User: The target is a bacterial HTH marR-type domain-containing protein.

Target sequence: MPVLAFHDLDRSIRKADPVKSRTSGTAWRHANIGRLLNNAVRRFEGRVLELMSERGHDETRIAHISLTRNLDVEGTRLTELARRASMSKQAMGELVDQCAARGLVDRIADPTDRRARIVMFTPRGRKWLDAFRDAVDIAEREMRAELGKATMDAILKGLAVYGTEFDTLDDPK

Starting minibinder: MSEVDEDEFEMLFQRLKYWVKALEKGEGIDEDAMDEFFEKFPSEEVFLRVLHRVKEELDISDELFEYFKSRYEEHDRRRRRS

Predicted complex (target, then binder):
Amino acid sequence: MPVLAFHDLDRSIRKADPVKSRTSGTAWRHANIGRLLNNAVRRFEGRVLELMSERGHDETRIAHISLTRNLDVEGTRLTELARRASMSKQAMGELVDQCAARGLVDRIADPTDRRARIVMFTPRGRKWLDAFRDAVDIAEREMRAELGKATMDAILKGLAVYGTEFDTLDDPK
Amino acid sequence: MSEVDEDEFEMLFQRLKYWVKALEKGEGIDEDAMDEFFEKFPSEEVFLRVLHRVKEELDISDELFEYFKSRYEEHDRRRRRS
Repeated sequence: MPVLAFHDLDRSIRKADPVKSRTSGTAWRHANIGRLLNNAVRRFEGRVLELMSERGHDETRIAHISLTRNLDVEGTRLTELARRASMSKQAMGELVDQCAARGLVDRIADPTDRRARIVMFTPRGRKWLDAFRDAVDIAEREMRAELGKATMDAILKGLAVYGTEFDTLDDPK
Repeated sequence: MSEVDEDEFEMLFQRLKYWVKALEKGEGIDEDAMDEFFEKFPSEEVFLRVLHRVKEELDISDELFEYFKSRYEEHDRRRRRS
């Protein structure tokens, strides 16, 4: 009745090694790298939001970070912003409207097409971005203190290499 | 110190930088979009201060500087007559 791998050695190994069975079935769902990255991002971004609130930017939300992480300091076309965030133009437009209502960004006419829009930080949005940079710096220092310098440096290096295909910002290095 | 505060000046400066970079990339310029943008400047004095700062930061050519200056002056003349 049980439909397992179709050779006796495989069945024999599984029965004779019960400790290895903890890494099969559903165990992979808890410890795979994608989950670990997601958990780490959730903790990191949550800490950044706390720091932003302490600095008077309690209007900041996780969804706003999705926009601002993809927006060049000098401005980005709305269609490109949506592409970077893997969102539809309509969904990104709604997110832009939310951030604009909070005074963080503005829409300006595209120099090459009056009907298209560029999204830019306002002066208030640039001050928000400065505070965000400071919050990120503090959160990174806390993470470094917890993990240790060598581990943190390896994580930064490895993630920068692995995620290179998504380095789409035009901001100066 | 001028007709605009520091935040307004910075916004105009960032916007003009974007326009200059678009032109340098060889992208066609929408004339109606340019006219709409020029309306944001309260005076030629403010425009030239912003343009000079853009020239310093991006080291734009004299030709590009004169292009924007001439286009603004033409726009400003039309605005004063209307």

All structures and binding outcomes here are predictions, with no measurement behind them. What does Y18R/E27R do to the binder?

Expert: It is predicted to impair binding, so the starting design remains the incumbent. There, binder Y18 lies against target G75, P111, I118 and M120, while binder E27 forms a salt bridge with target R77. The variant cannot be placed reliably, leaving its contacts unknown. Plausibly, one arginine suits the largely nonpolar patch poorly and the other is repelled by R77.

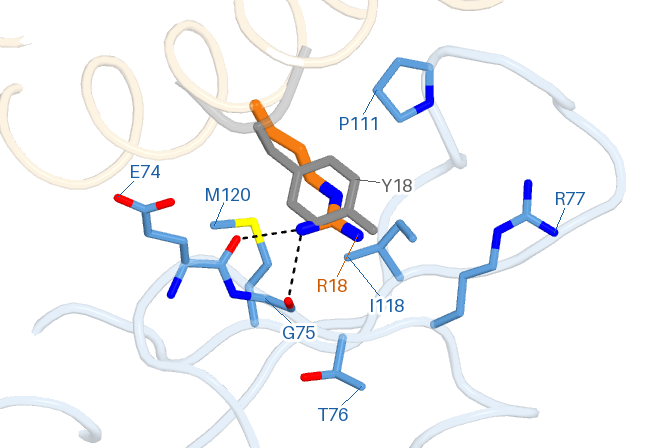
Y18R is shown near target G75, P111, I118 and M120, with the old side chain gray, the new one orange and target residues blue. Here and below, any dashes link polar atoms that lie close in one sampled model; only those that persist from model to model count as bonds in the text.

User: What about I29T/E36H?

Expert: This is a predicted loss, and it is dropped. Binder I29, in a loop, only grazes target P111, while E36 on the binder's second helix pairs with target R114. No dependable binding arrangement emerges for the variant. A mostly neutral histidine could weaken the charge pair, and threonine could unsettle the loop.

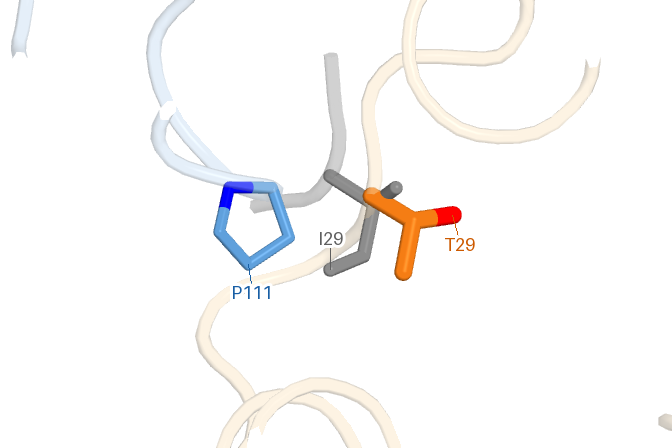
I29T is shown beside target P111.

User: How does R15Q/I29L fare?

Expert: Predicted affinity rises sharply, and this becomes the incumbent. On the binder's first helix, Q15 gives up arginine's salt bridge with target D106 but still rests against target I108. Binder L29 brushes target P111 much as isoleucine does. Elsewhere, binder E10 gains contact with target P123, and binder E36 gains a salt bridge with target R117. The interface may settle differently, but the local contacts do not explain so large a gain.

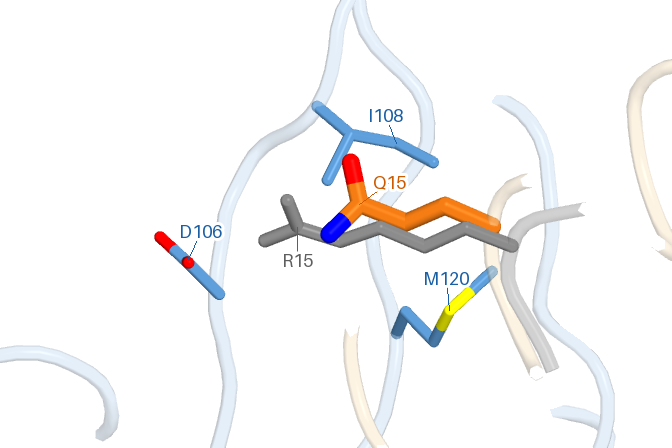
R15Q is shown with target D106, I108 and M120.

User: And Q14W on top of that?

Expert: It brings a predicted gain and is kept. On the first helix, binder Q14 touches and hydrogen-bonds to target R126. Tryptophan loses the bond but stays against R126 and also reaches target V73 and E74, while binder K21 now lies against E74 too. The broad ring probably buries enough surface to outweigh the lost bond.

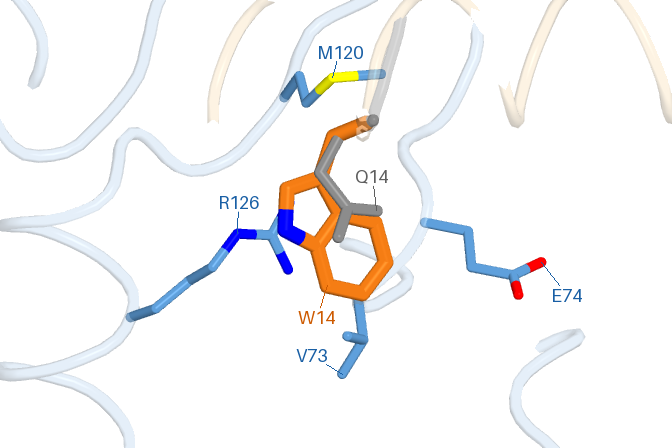
Q14W is shown among target V73, E74, M120 and R126.

User: What happens with Y18R/A22I/D30N/K40M?

Expert: The variant is far less likely to bind, by the model, and is set aside. In the incumbent, binder Y18 and A22 both meet target P111, binder D30 hydrogen-bonds to the backbone of target P111 and R114, and binder K40 skims target I108. The variant's placement is too uncertain to give new contacts. Y18R is a suspect, having appeared in an earlier loss, though a bulkier residue 22 could also crowd the proline.

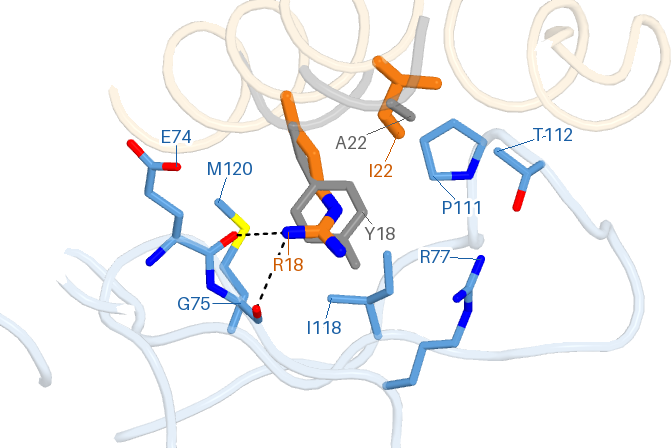
Y18R and A22I are shown near target G75, P111, T112, I118 and M120.

User: What does Y18F/D30E do?

Expert: It gives a large predicted loss, so the incumbent stays. Binder F18 retains tyrosine's contacts with target G75, P111, I118 and M120. Binder E30 keeps the backbone-to-backbone bond with target P111, but loses the bond to the backbone of target R114 and no longer touches the like-charged target D113. P111 also exchanges contact with binder A22 for binder A33. The longer acid may fit this target loop poorly, or the tyrosine hydroxyl may matter; the variant cannot separate these.

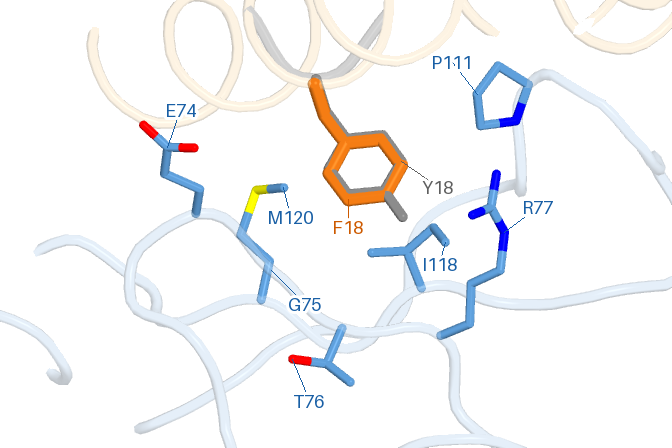
Y18F is shown with target G75, P111, I118 and M120.

User: How about M11T/W19Y/G28K/D32G?

Expert: Together they are predicted to improve binding, and all are carried forward. On the first helix, binder Y19 keeps tryptophan's contact with target P111, adds target I108 and hydrogen-bonds to the backbone of target A109. Binder T11 gives up methionine's packing against target M120 and P123, binder G32 loses a salt bridge with target R114, and binder position 28 stays peripheral. Meanwhile, binder Q15 reaches M120, and binder L29 and A33 close in on P111. Tyrosine's new bond is an appealing explanation, but it is not tested alone.

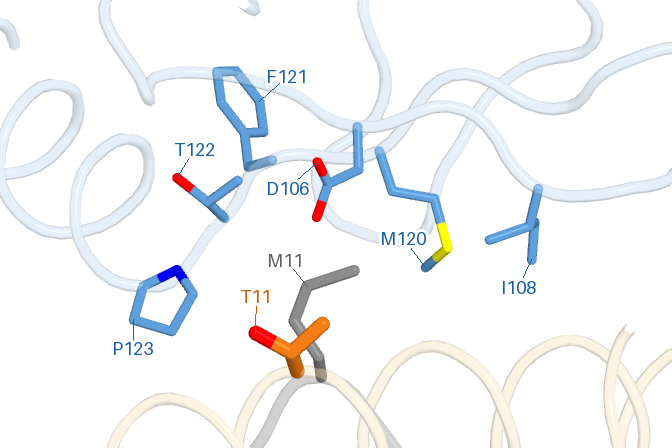
M11T is shown near target D106, M120, T122 and P123.

User: What comes of K17R/F37L?

Expert: Predicted affinity rises, making this the incumbent. Binder K17, on the first helix, hardly reaches target E74, whereas arginine lies against it and forms a salt bridge. Binder position 37 has no lasting target contact with either side chain, and binder E36 loses its bridge to target R117. Arginine's reach and broad charged group probably suit E74, although L37 could act through the binder's fold.

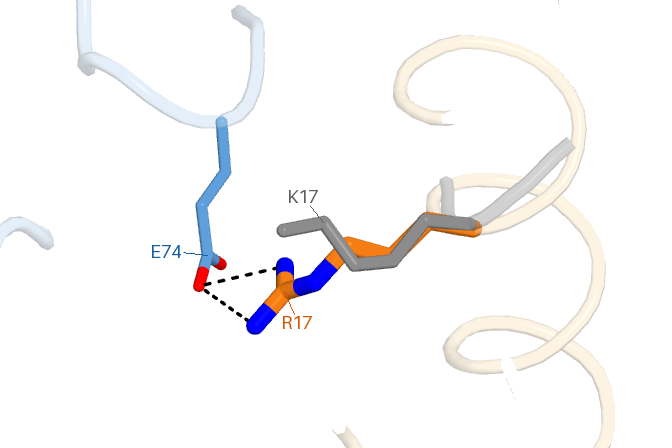
K17R is shown beside target E74.

User: And E36D?

Expert: Predicted binding is essentially unchanged, so the binder keeps E36. Aspartate preserves the salt bridge with target R114 and also nestles against it, suggesting that either length of acid serves here.

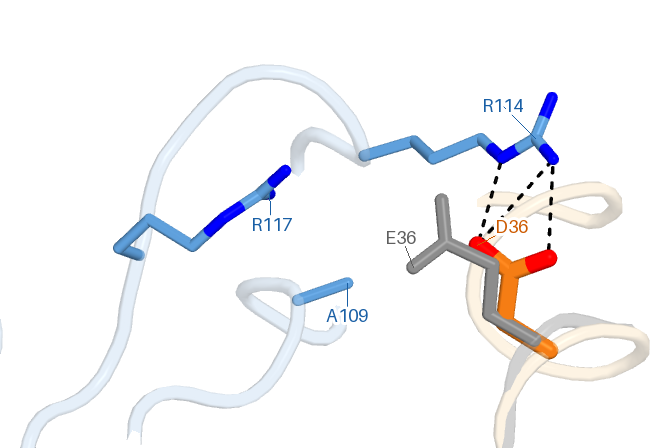
E36D is shown with target A109, R114 and R117.

User: What is the effect of Y19G/G32Q?

Expert: Predicted affinity falls, and neither change is kept. Binder G19 loses tyrosine's contact with target I108 and its bond to target A109, and only grazes target P111. Binder A22 also leaves P111. Binder Q32 gains a hydrogen bond to target R114, while binder E36 loses its salt bridge there. Removing the ring probably costs more than the new contacts return, and glycine may also destabilize the helix.

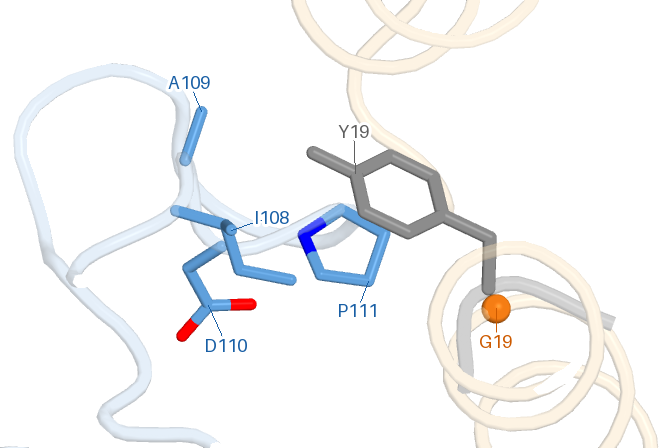
Y19G is shown near target I108, A109, D110 and P111.

User: How does E27A/G32A compare?

Expert: It is about as likely to bind, by the model, and the incumbent stands. Binder A27 loses the salt bridge with target R77 and most of the contact with target T112, while binder A32 gains packing against target R114. Either that bridge contributes little or the changes offset each other.

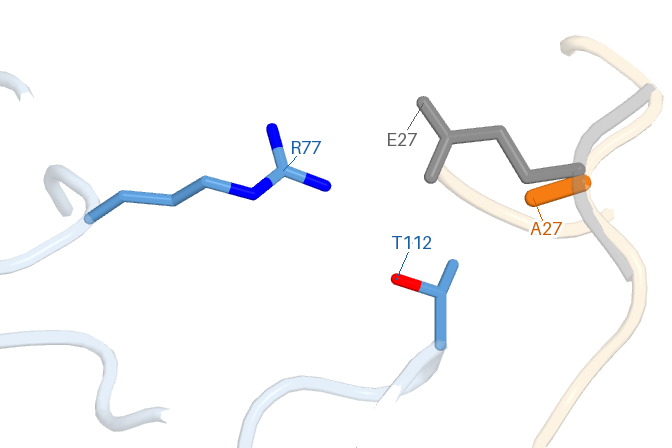
E27A is shown with target R77 and T112.

User: What about M1S/T11S/H52S/Y67F?

Expert: Predicted affinity holds level, and the changes are not adopted. Binder positions 1, 52 and 67 make no persistent target contact before or after. Binder S11 sits against target P123, which threonine only brushes. Binder Y18 picks up target M120, and binder E36 loses its bridge to target R114, with no evident net effect.

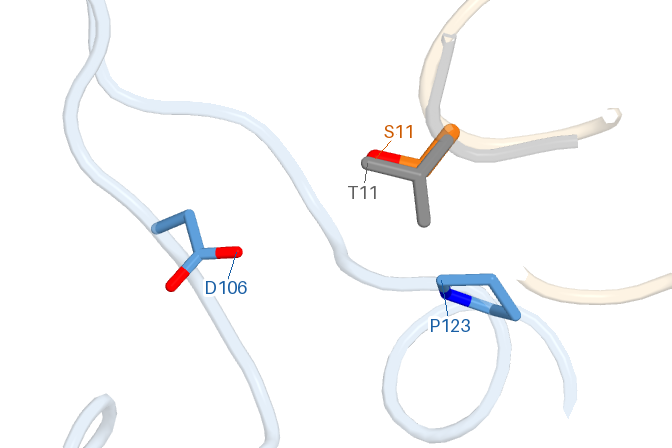
T11S is shown near target D106 and P123.

User: And K28D?

Expert: There is no clear predicted gain or loss, so the binder retains K28. Either side chain at this loop position merely skims target P111 and T112, which may be why reversing the charge matters so little.

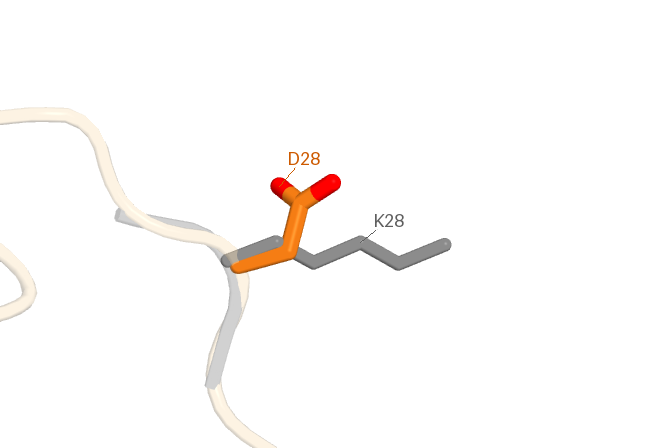
K28D is shown with no target residue near enough to draw.

User: What does F13Y do?

Expert: It leaves predicted binding about the same and is not kept. Although binder position 13 is on the first helix, neither ring engages the target steadily, so the added hydroxyl apparently finds no partner there.

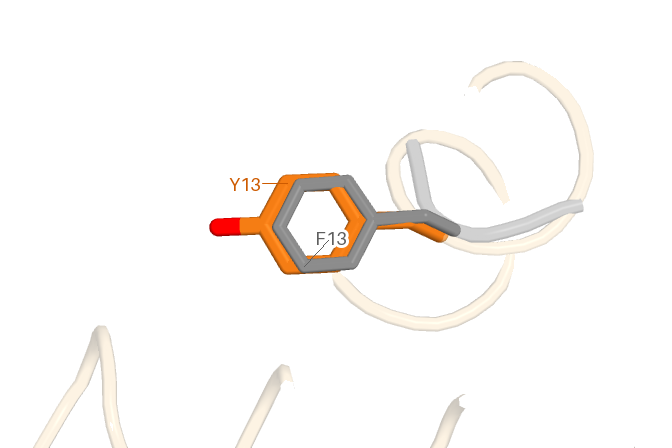
F13Y is shown without target residues, as none lies close enough.

User: How does D7R/T11N/Y18L/Y19W fare?

Expert: Predicted affinity falls steeply, and the incumbent remains. Binder L18 keeps target P111 and I118 but trades target G75 for I108. Binder W19 keeps P111 but loses I108 and the bond to target A109. Binder R7 and N11 both touch target P123. Beyond these, binder E10 loses a salt bridge with target R126, and binder L29 and A33 come away from P111. Replacing both tyrosines plausibly disrupts the fit around that proline, though the other changes may contribute.

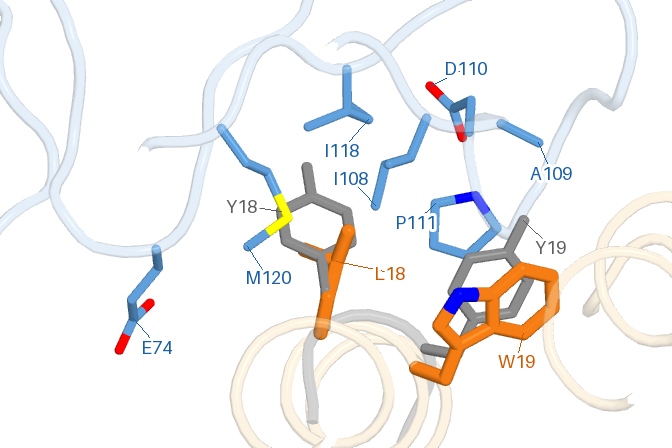
Y18L and Y19W are shown among target I108, A109, P111 and I118.

User: What happens with T11F/Y18I?

Expert: The pair is predicted to impair binding and is dropped. Binder F11 spreads over target D106, M120, T122 and P123, far beyond threonine's light touch. Binder I18 keeps target P111 and I118 and adds M120, but loses target G75. Binder E10 loses target P123 and R126, and binder R17 packs less against target E74, although binder E36 regains target R117. Isoleucine may be a poor substitute for the flat ring, or phenylalanine may displace its neighbours.

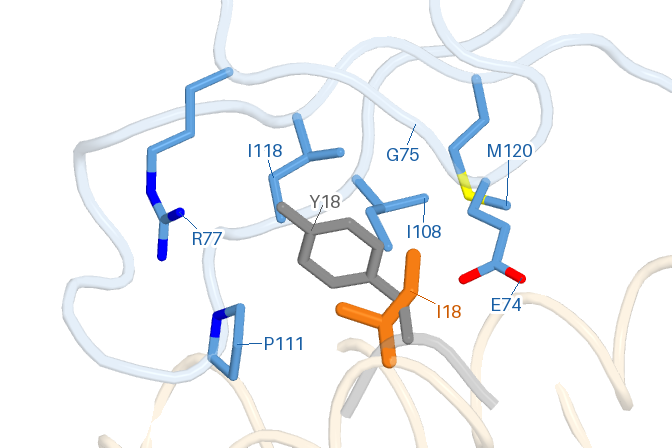
Y18I is shown with target G75, P111, I118 and M120.

User: Which design is best overall, and what does this target want from a binder?

Expert: The best carries M11T/Q14W/R15Q/K17R/W19Y/G28K/I29L/D32G/F37L. It shows a large predicted gain over the start, with a confidently modelled interface.

Its sequence: MSEVDEDEFETLFWQLRYYVKALEKGEKLDEGAMDELFEKFPSEEVFLRVLHRVKEELDISDELFEYFKSRYEEHDRRRRRS

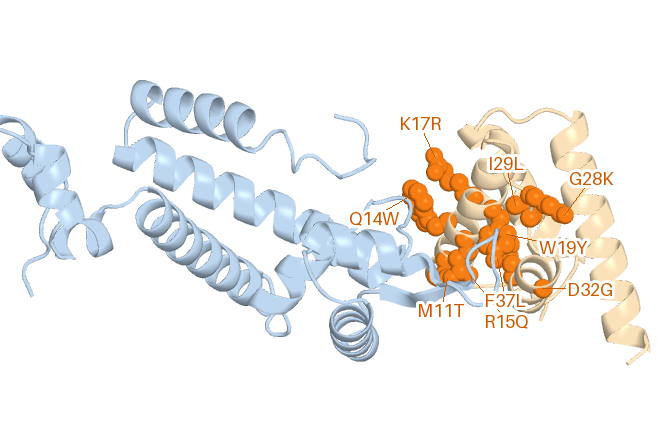
The final complex is shown with the target pale blue, the binder pale orange and side chains that differ from the start as orange spheres.

The predictions favor surrounding target P111 with binder Y18, Y19, A22, L29 and A33. Tyrosine appears to suit position 18 by spanning target G75, P111 and I118, and position 19 by combining packing with a bond to the backbone of target A109. Binder D30 holds the same target loop through its backbone. Along the binder's first helix, they favor a broad aromatic at 14 against target V73, E74 and R126, glutamine at 15 beside target I108, and positive residues at 17 and 21 for E74. Acids at binder 10 and 36 meet target R126 and R114.

Binder positions 13 and 28 tolerate the changes tried. The predictions argue against replacing Y18, Y19 or D30, with the caution that every variant losing one of them also carries other changes.